Designing a minibinder against the fungal UPF0538 protein C2C4.04c

The target is the fungal UPF0538 protein C2C4.04c, or possibly one domain of it.

Target sequence: MTGATLTVRVIRNFEYRTLKNVVFHDIDLATTTVDQFKKIIDERIQTDPSLKIYRTTHFDTLKIYVKAQQHKTQNLAINLDHDDWILNDGAKTLSLCGIENETELSYFELAAYKAYQANPVQKWL

The starting binder is a helical protein of 84 residues: GNFFNNFGQKEVMKKVYQILSNYFDKEDTDFMHEKIDKRVATLTKGEVPEFKKKLIEALKQHSGSKKTAKKIANMIMKELKKLQ

Computed backbone of the complex, before any changes:
Amino acid sequence: MTGATLTVRVIRNFEYRTLKNVVFHDIDLATTTVDQFKKIIDERIQTDPSLKIYRTTHFDTLKIYVKAQQHKTQNLAINLDHDDWILNDGAKTLSLCGIENETELSYFELAAYKAYQANPVQKWL
Amino acid sequence: GNFFNNFGQKEVMKKVYQILSNYFDKEDTDFMHEKIDKRVATLTKGEVPEFKKKLIEALKQHSGSKKTAKKIANMIMKELKKLQ
Repeated sequence: MTGATLTVRVIRNFEYRTLKNVVFHDIDLATTTVDQFKKIIDERIQTDPSLKIYRTTHFDTLKIYVKAQQHKTQNLAINLDHDDWILNDGAKTLSLCGIENETELSYFELAAYKAYQANPVQKWL
Repeated sequence: GNFFNNFGQKEVMKKVYQILSNYFDKEDTDFMHEKIDKRVATLTKGEVPEFKKKLIEALKQHSGSKKTAKKIANMIMKELKKLQ
């Protein structure tokens, strides 16, 4: 019943790793749907001064993010495997999607993700 | 080889970190610092103009402003020239 804390990696682009970790508190995992949570994130992007450069991206997709201990995943914006971690059903509650307290998620444009997945070239220097 | 002498690179990159931290949060600064440090260690003289061009473009992706990116890049290049 207590609200969860979720961290969302809002990703403007993958090739330059332009992203921001945004923390959301007091999220009711049992009653908040994927689509409702996307609206919560979208509102934060529109109102938080630190997120101004993210307002030109059409965000449409949430994916569970898992930090890999033995890989350089920290230098990539997202896990490039496990497409099954994408939250495909907007009507499902976060708990039914397997989201728990302190879960990390990525929020991005699916078309950009698919393009990067097919050609994951890092352009930062 | 390398255009920048690696002697003193640690101290110069500390100043580059300070420059970045004035414009970006810690996570961005840590990422940018690592990328610049690794690239500087292998950069040849002929690659310097392209390095600066790529640095401006990369910084612009985070700052949202080419003017700001050029300003930051110029400050970074001034520090890196101390490695010659």

The site combines a mostly strand stretch of the target, from R12 to K20, with the loop that ends its chain in W124 and L125. The binder faces it mainly with helices 2 and 3. All structures and effects on binding described here are computed, not measured, and may be mistaken. Each mutant is made from the best design so far, called the parent, and compared with it.

What does H33V, in binder helix 2, do to the interface?

Result: The modelled interface is essentially unchanged, and the parent stays. Neither histidine nor valine keeps steady contact with the target, which probably explains the tolerance.

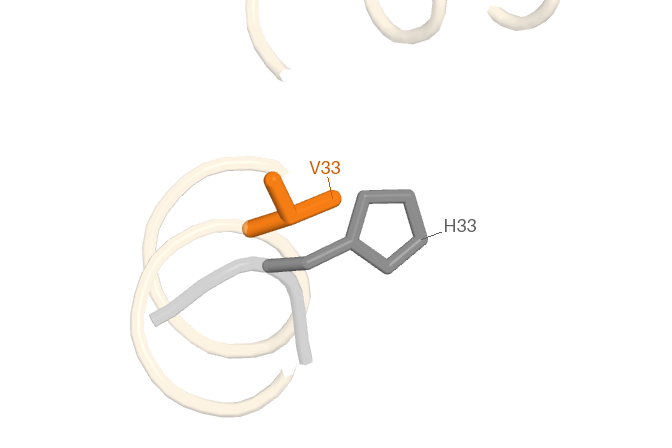
H33V is shown with the old side chain gray and the new one orange; target residues, blue in close-ups, are too distant to appear here. Here and below, any dashes link polar atoms that lie close in one sampled model; the text follows the consensus of the predictions, so the two can differ.

How does Q61N/H62Q, in helix 3, fare?

Result: The modelled interface deteriorates sharply. The shorter N61 loses the hydrogen bonds to target R12 and N13, though its backbone bonds to target T18. Q62 reaches the target backbone at Y16 and R17 but lacks the histidine's hydrogen bond to W124 and its packing against T18. Either substitution could be responsible.

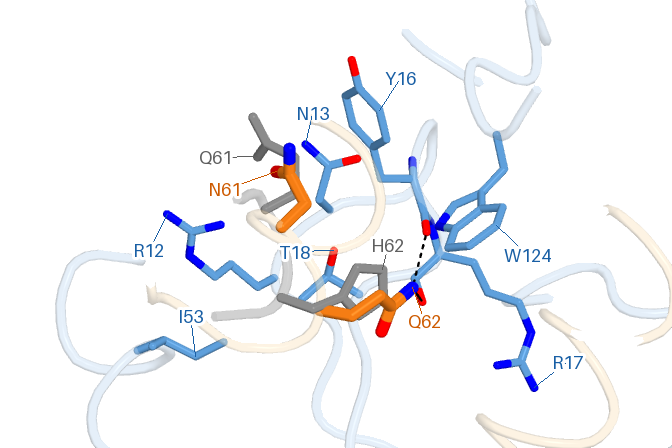
Q61N/H62Q is shown with target R12, N13, Y16, R17, T18 and W124.

What follows from E34Q/A58F, one substitution each in helices 2 and 3?

Result: This pair makes the modelled interface deteriorate. E34 only grazes target N75, and Q34 has no stable contact. A58 lies against target Y16 and W124, whereas F58 trades Y16 for L125. Binder M32 and I36 lose target W124, so the bulky ring may be crowding the site, although its effect is not isolated.

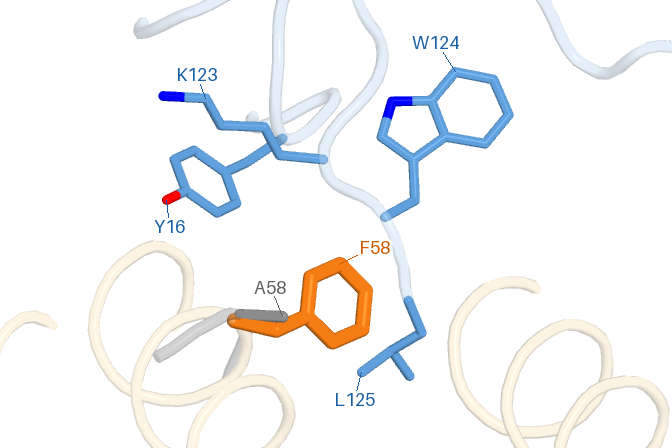
A58F is shown with target Y16, K123, W124 and L125.

How does the mutant M32L/H62R compare with the parent?

Result: A large deterioration of the modelled interface follows. M32 in helix 2 and H62 in helix 3 both touch target W124, and neither replacement does. Binder I36 and L55 lose it too. R62 still bonds to the target backbone, so the likelier cost is the loss of packing around the tryptophan.

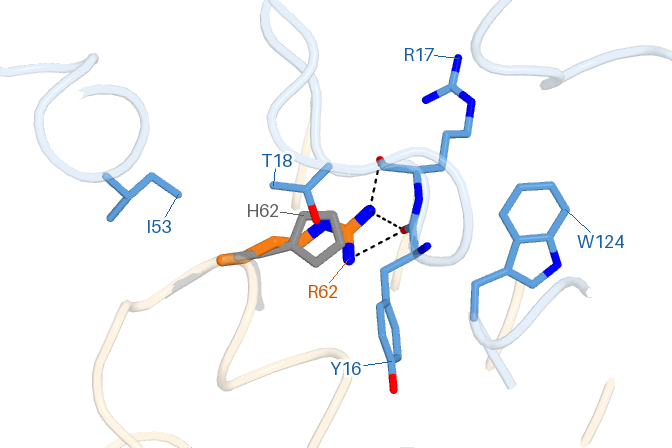
H62R is shown with target Y16, R17, T18, I53 and W124.

What happens when I36V removes one carbon from a helix 2 side chain?

Result: The modelled interface holds about level, and the parent is retained. I36 touches target W124 and L125, while valine reaches only L125. A slightly smaller branched hydrophobic residue appears sufficient.

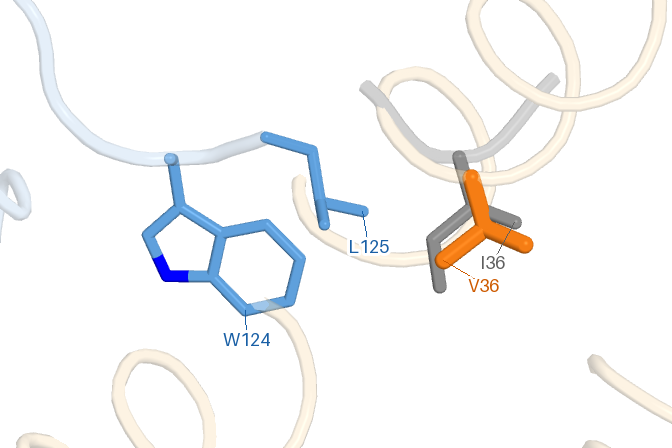
I36V is shown with target W124 and L125.

What is the effect of A58S, which adds a hydroxyl in helix 3?

Result: The modelled interface improves, and this mutant becomes the parent. Serine still fits against target Y16 and W124. Its hydroxyl hydrogen-bonds to the backbone of target L125, and its own backbone bonds to W124. Binder K54 also gains L125, while L55 loses W124. A small polar side chain seems to secure the target's chain end without crowding it.

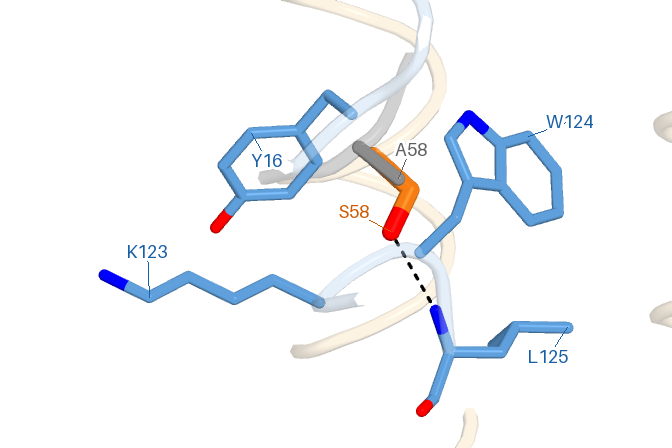
A58S is shown with target Y16, K123, W124 and L125.

How does the design respond to a larger helix 3 ring, F51W?

Result: The modelled interface deteriorates greatly. Tryptophan still rests on target L125, but binder S58 loses its bond to that residue's backbone and I36 loses target W124. The extra bulk probably disturbs the seating of the target's tail.

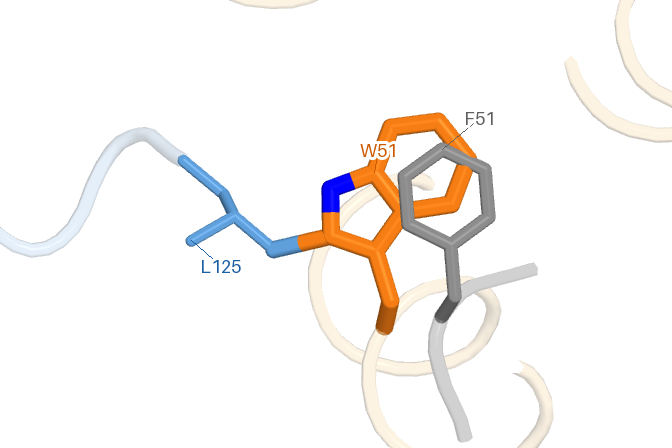
F51W is shown with target L125.

What does D25Q/I36G, in a loop and helix 2, produce?

Result: Deterioration of the modelled interface is severe. The binder can no longer be placed reliably, so its new contacts are unknown. Glutamine removes the charge that pairs with target K20. Glycine removes the side chain lying against target W124 and L125 and may weaken the helix. Either loss could contribute.

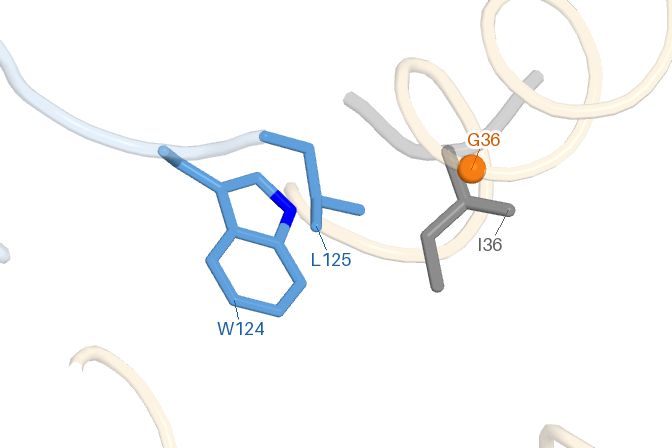
I36G is shown with target W124 and L125.

How does E27D/Q61H, in helices 2 and 3, turn out?

Result: With this pair the modelled interface improves, and both substitutions join S58 in the parent. The shorter D27 keeps the salt bridge to target R17 but gives up target R9 and N21. H61 keeps the packing against target Y16 and the backbone bond to T18, losing the bond to N13. These contacts do not explain the gain, and neither substitution can be credited alone.

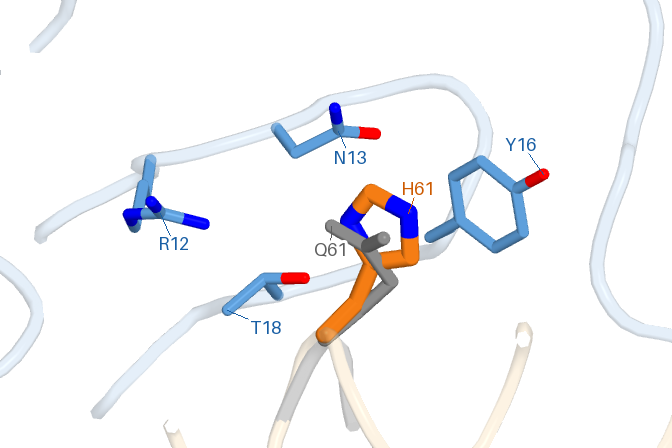
Q61H is shown with target R12, N13, Y16 and T18.

What comes of introducing two leucines, M32L/F51L?

Result: The modelled interface deteriorates substantially. L32 fails to hold target W124 as methionine does, and L51 only brushes target L125. Binder I36 and K54 also lose packing on this tail. Shape and reach appear to matter beyond hydrophobicity, at one position or both.

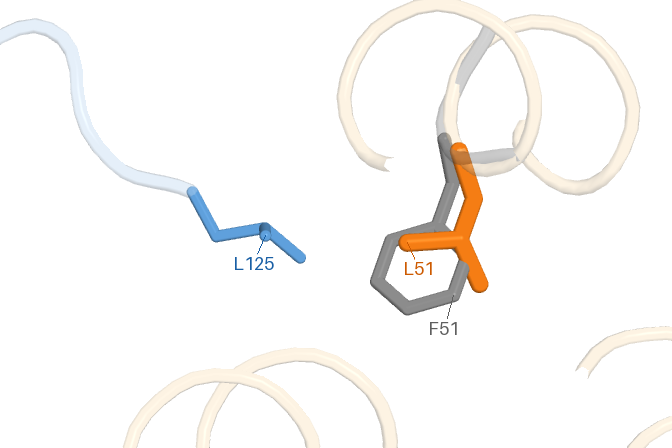
F51L is shown with target L125.

What does a positive charge in helix 2, F31K, do?

Result: It causes a steep deterioration of the modelled interface. F31 lies against target R17 and W124, whereas lysine finds no steady partner. Binder M32 moves from W124 to L125, and K35 ends up near the like charge of target R17. An aromatic face plausibly suits arginine and tryptophan better than a flexible cation does.

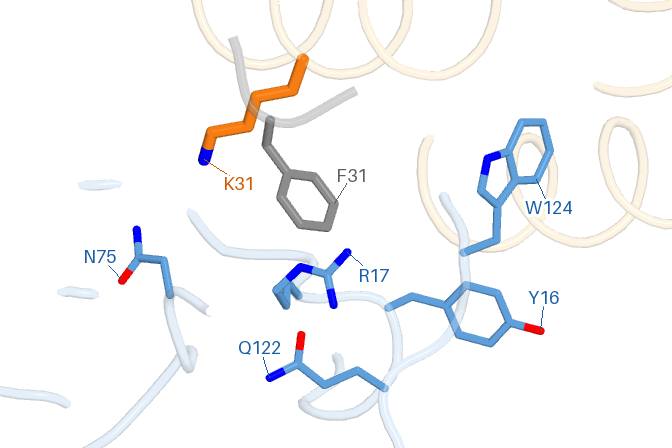
F31K is shown with target Y16, R17, N75, Q122 and W124.

How does F31Y/L59A, in helices 2 and 3, compare?

Result: Here the modelled interface deteriorates heavily, and no dependable binding arrangement emerges. Both original residues touch target W124. The added hydroxyl may fit poorly, or alanine may leave a gap beside the tryptophan, but the pair cannot separate these possibilities.

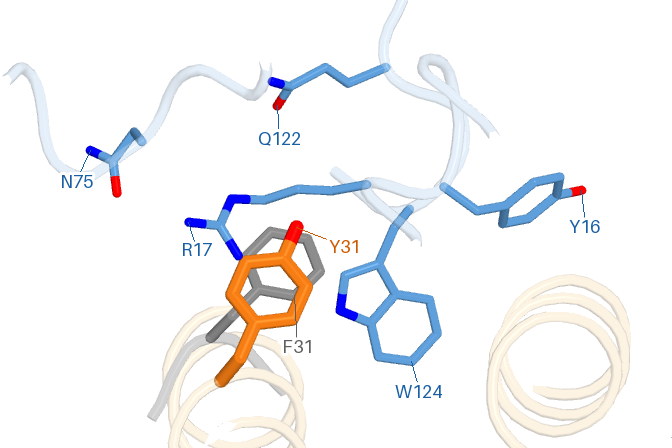
F31Y is shown with target Y16, R17, N75, Q122 and W124.

What happens when D27A/K54L replaces two charges with nonpolar residues?

Result: The modelled interface deteriorates. Alanine cannot form the salt bridge to target R17, and L54 in helix 3 hardly reaches target L125, which the longer lysine lies against. Either loss may account for the decline.

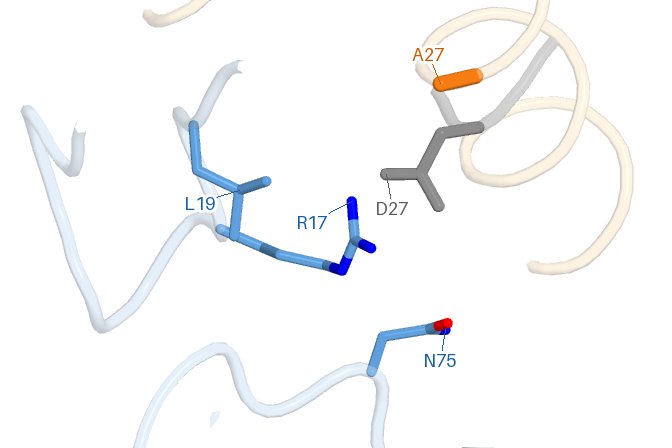
D27A is shown with target R17, L19 and N75.

What is the effect of the smaller side chains in F31V/F51A?

Result: A major deterioration appears in the modelled interface. V31 loses target W124 and only skims R17, while A51 loses target L125. Binder S58 also loses its hydrogen bonds to the tail, suggesting that they depend on the surrounding packing.

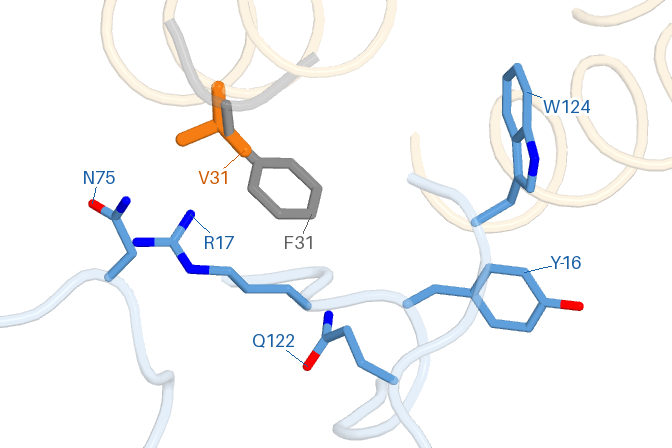
F31V is shown with target Y16, R17, N75, Q122 and W124.

How does F31M, an exchange between hydrophobic residues, fare?

Result: The modelled interface deteriorates by a wide margin. The binder shifts, and methionine leaves target R17 and W124 for a faint touch on L125. Neighboring contacts rearrange as they do with F31K, which points to the missing ring, more than charge, as the shared cause.

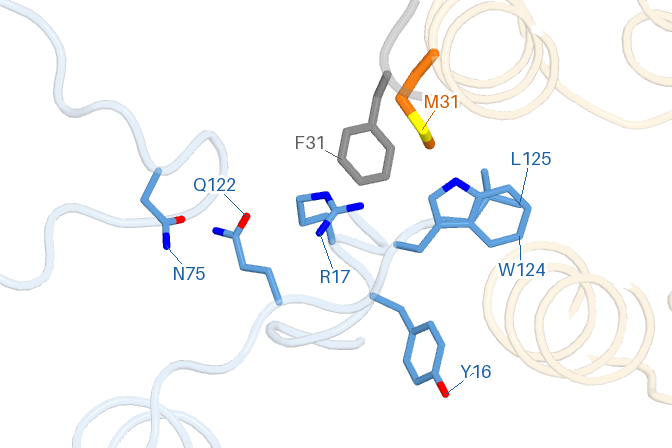
F31M is shown with target Y16, R17, W124 and L125.

What does S58A, a return to the starting residue, do in this parent?

Result: With alanine restored, the modelled interface deteriorates. A58 touches target Y16 and W124, but the hydrogen bonds to W124 and L125 disappear, as does binder K54's contact with L125. This mirrors A58S and supports a role for the hydroxyl.

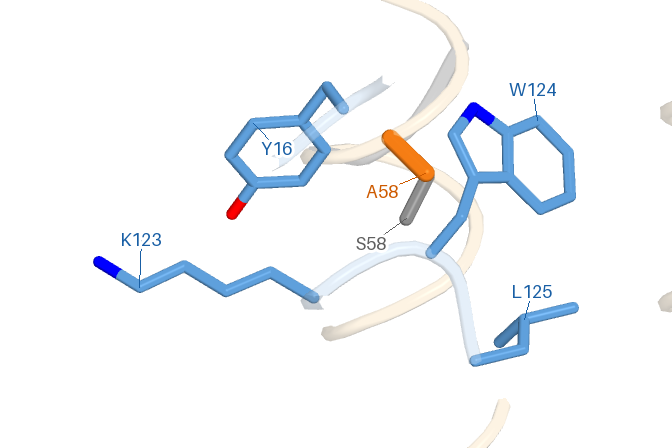
S58A is shown with target Y16, K123, W124 and L125.

What follows from placing a large aromatic in helix 2 with I36W?

Result: The modelled interface deteriorates drastically. W36 loses target L125 and scarcely meets W124, and binder M32, F51 and K54 lose their packing on the tail. Since valine is tolerated, the space probably suits a modest aliphatic side chain.

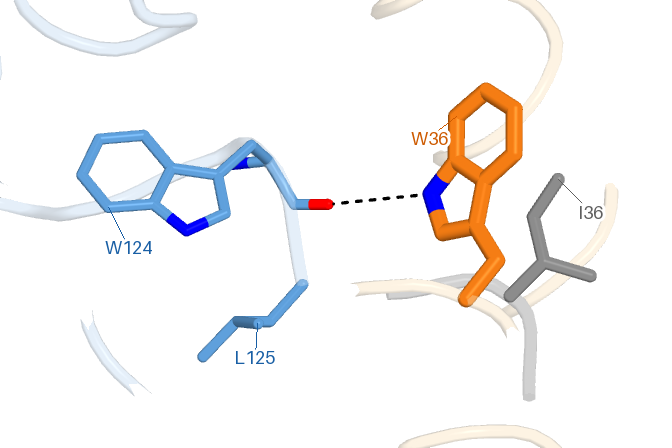
I36W is shown with target W124 and L125.

How does the design respond to H61Q/H62F in helix 3?

Result: The outcome is a deterioration of the modelled interface. Q61 bonds to target R12 and N13. F62 keeps the packing against target T18 and W124 but cannot make histidine's hydrogen bonds to W124 and the Y16 backbone. Binder S58 loses its bonds too. A polar ring at 62 may matter, though the reversal at 61 could also contribute.

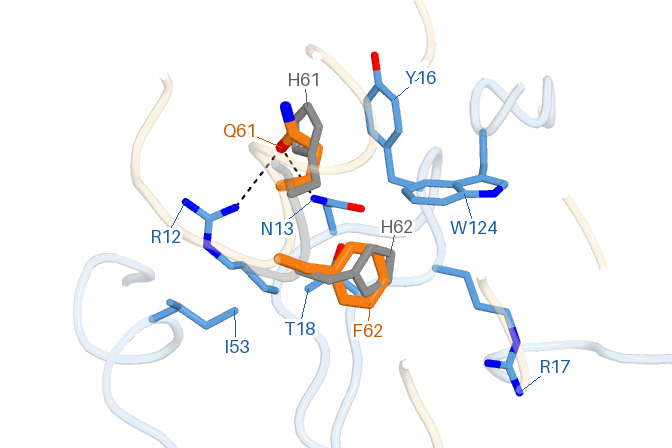
H61Q/H62F is shown with target R12, N13, Y16, R17, T18 and W124.

The best design overall carries E27D/A58S/Q61H, and its confidently modelled interface improves on that of the starting binder.

Final sequence: GNFFNNFGQKEVMKKVYQILSNYFDKDDTDFMHEKIDKRVATLTKGEVPEFKKKLIESLKHHSGSKKTAKKIANMIMKELKKLQ

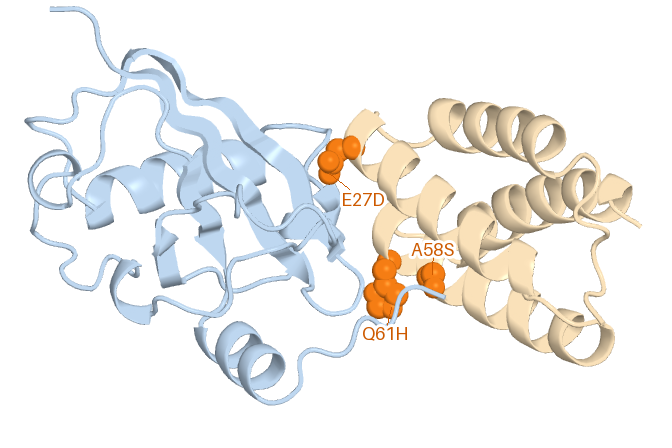
The final complex is shown with the target pale blue, the binder pale orange and the side chains of E27D/A58S/Q61H as orange spheres.

The predictions favor a binder that encloses target W124 and L125 with closely fitted side chains. That means phenylalanine at binder position 31, against target R17 and W124, phenylalanine at 51, against L125, and isoleucine or valine at 36. Serine is favored at 58, where it hydrogen-bonds to the target's chain end.

Less certainly, because the evidence comes from paired substitutions, they favor methionine at 32, lysine at 54 and leucine at 59 for packing, histidines at 61 and 62 beside target Y16 and T18, and aspartates at 25 and 27 opposite target K20 and R17. They argue against losing the ring at 31, placing tryptophan at 36 or 51, and removing the hydroxyl at 58.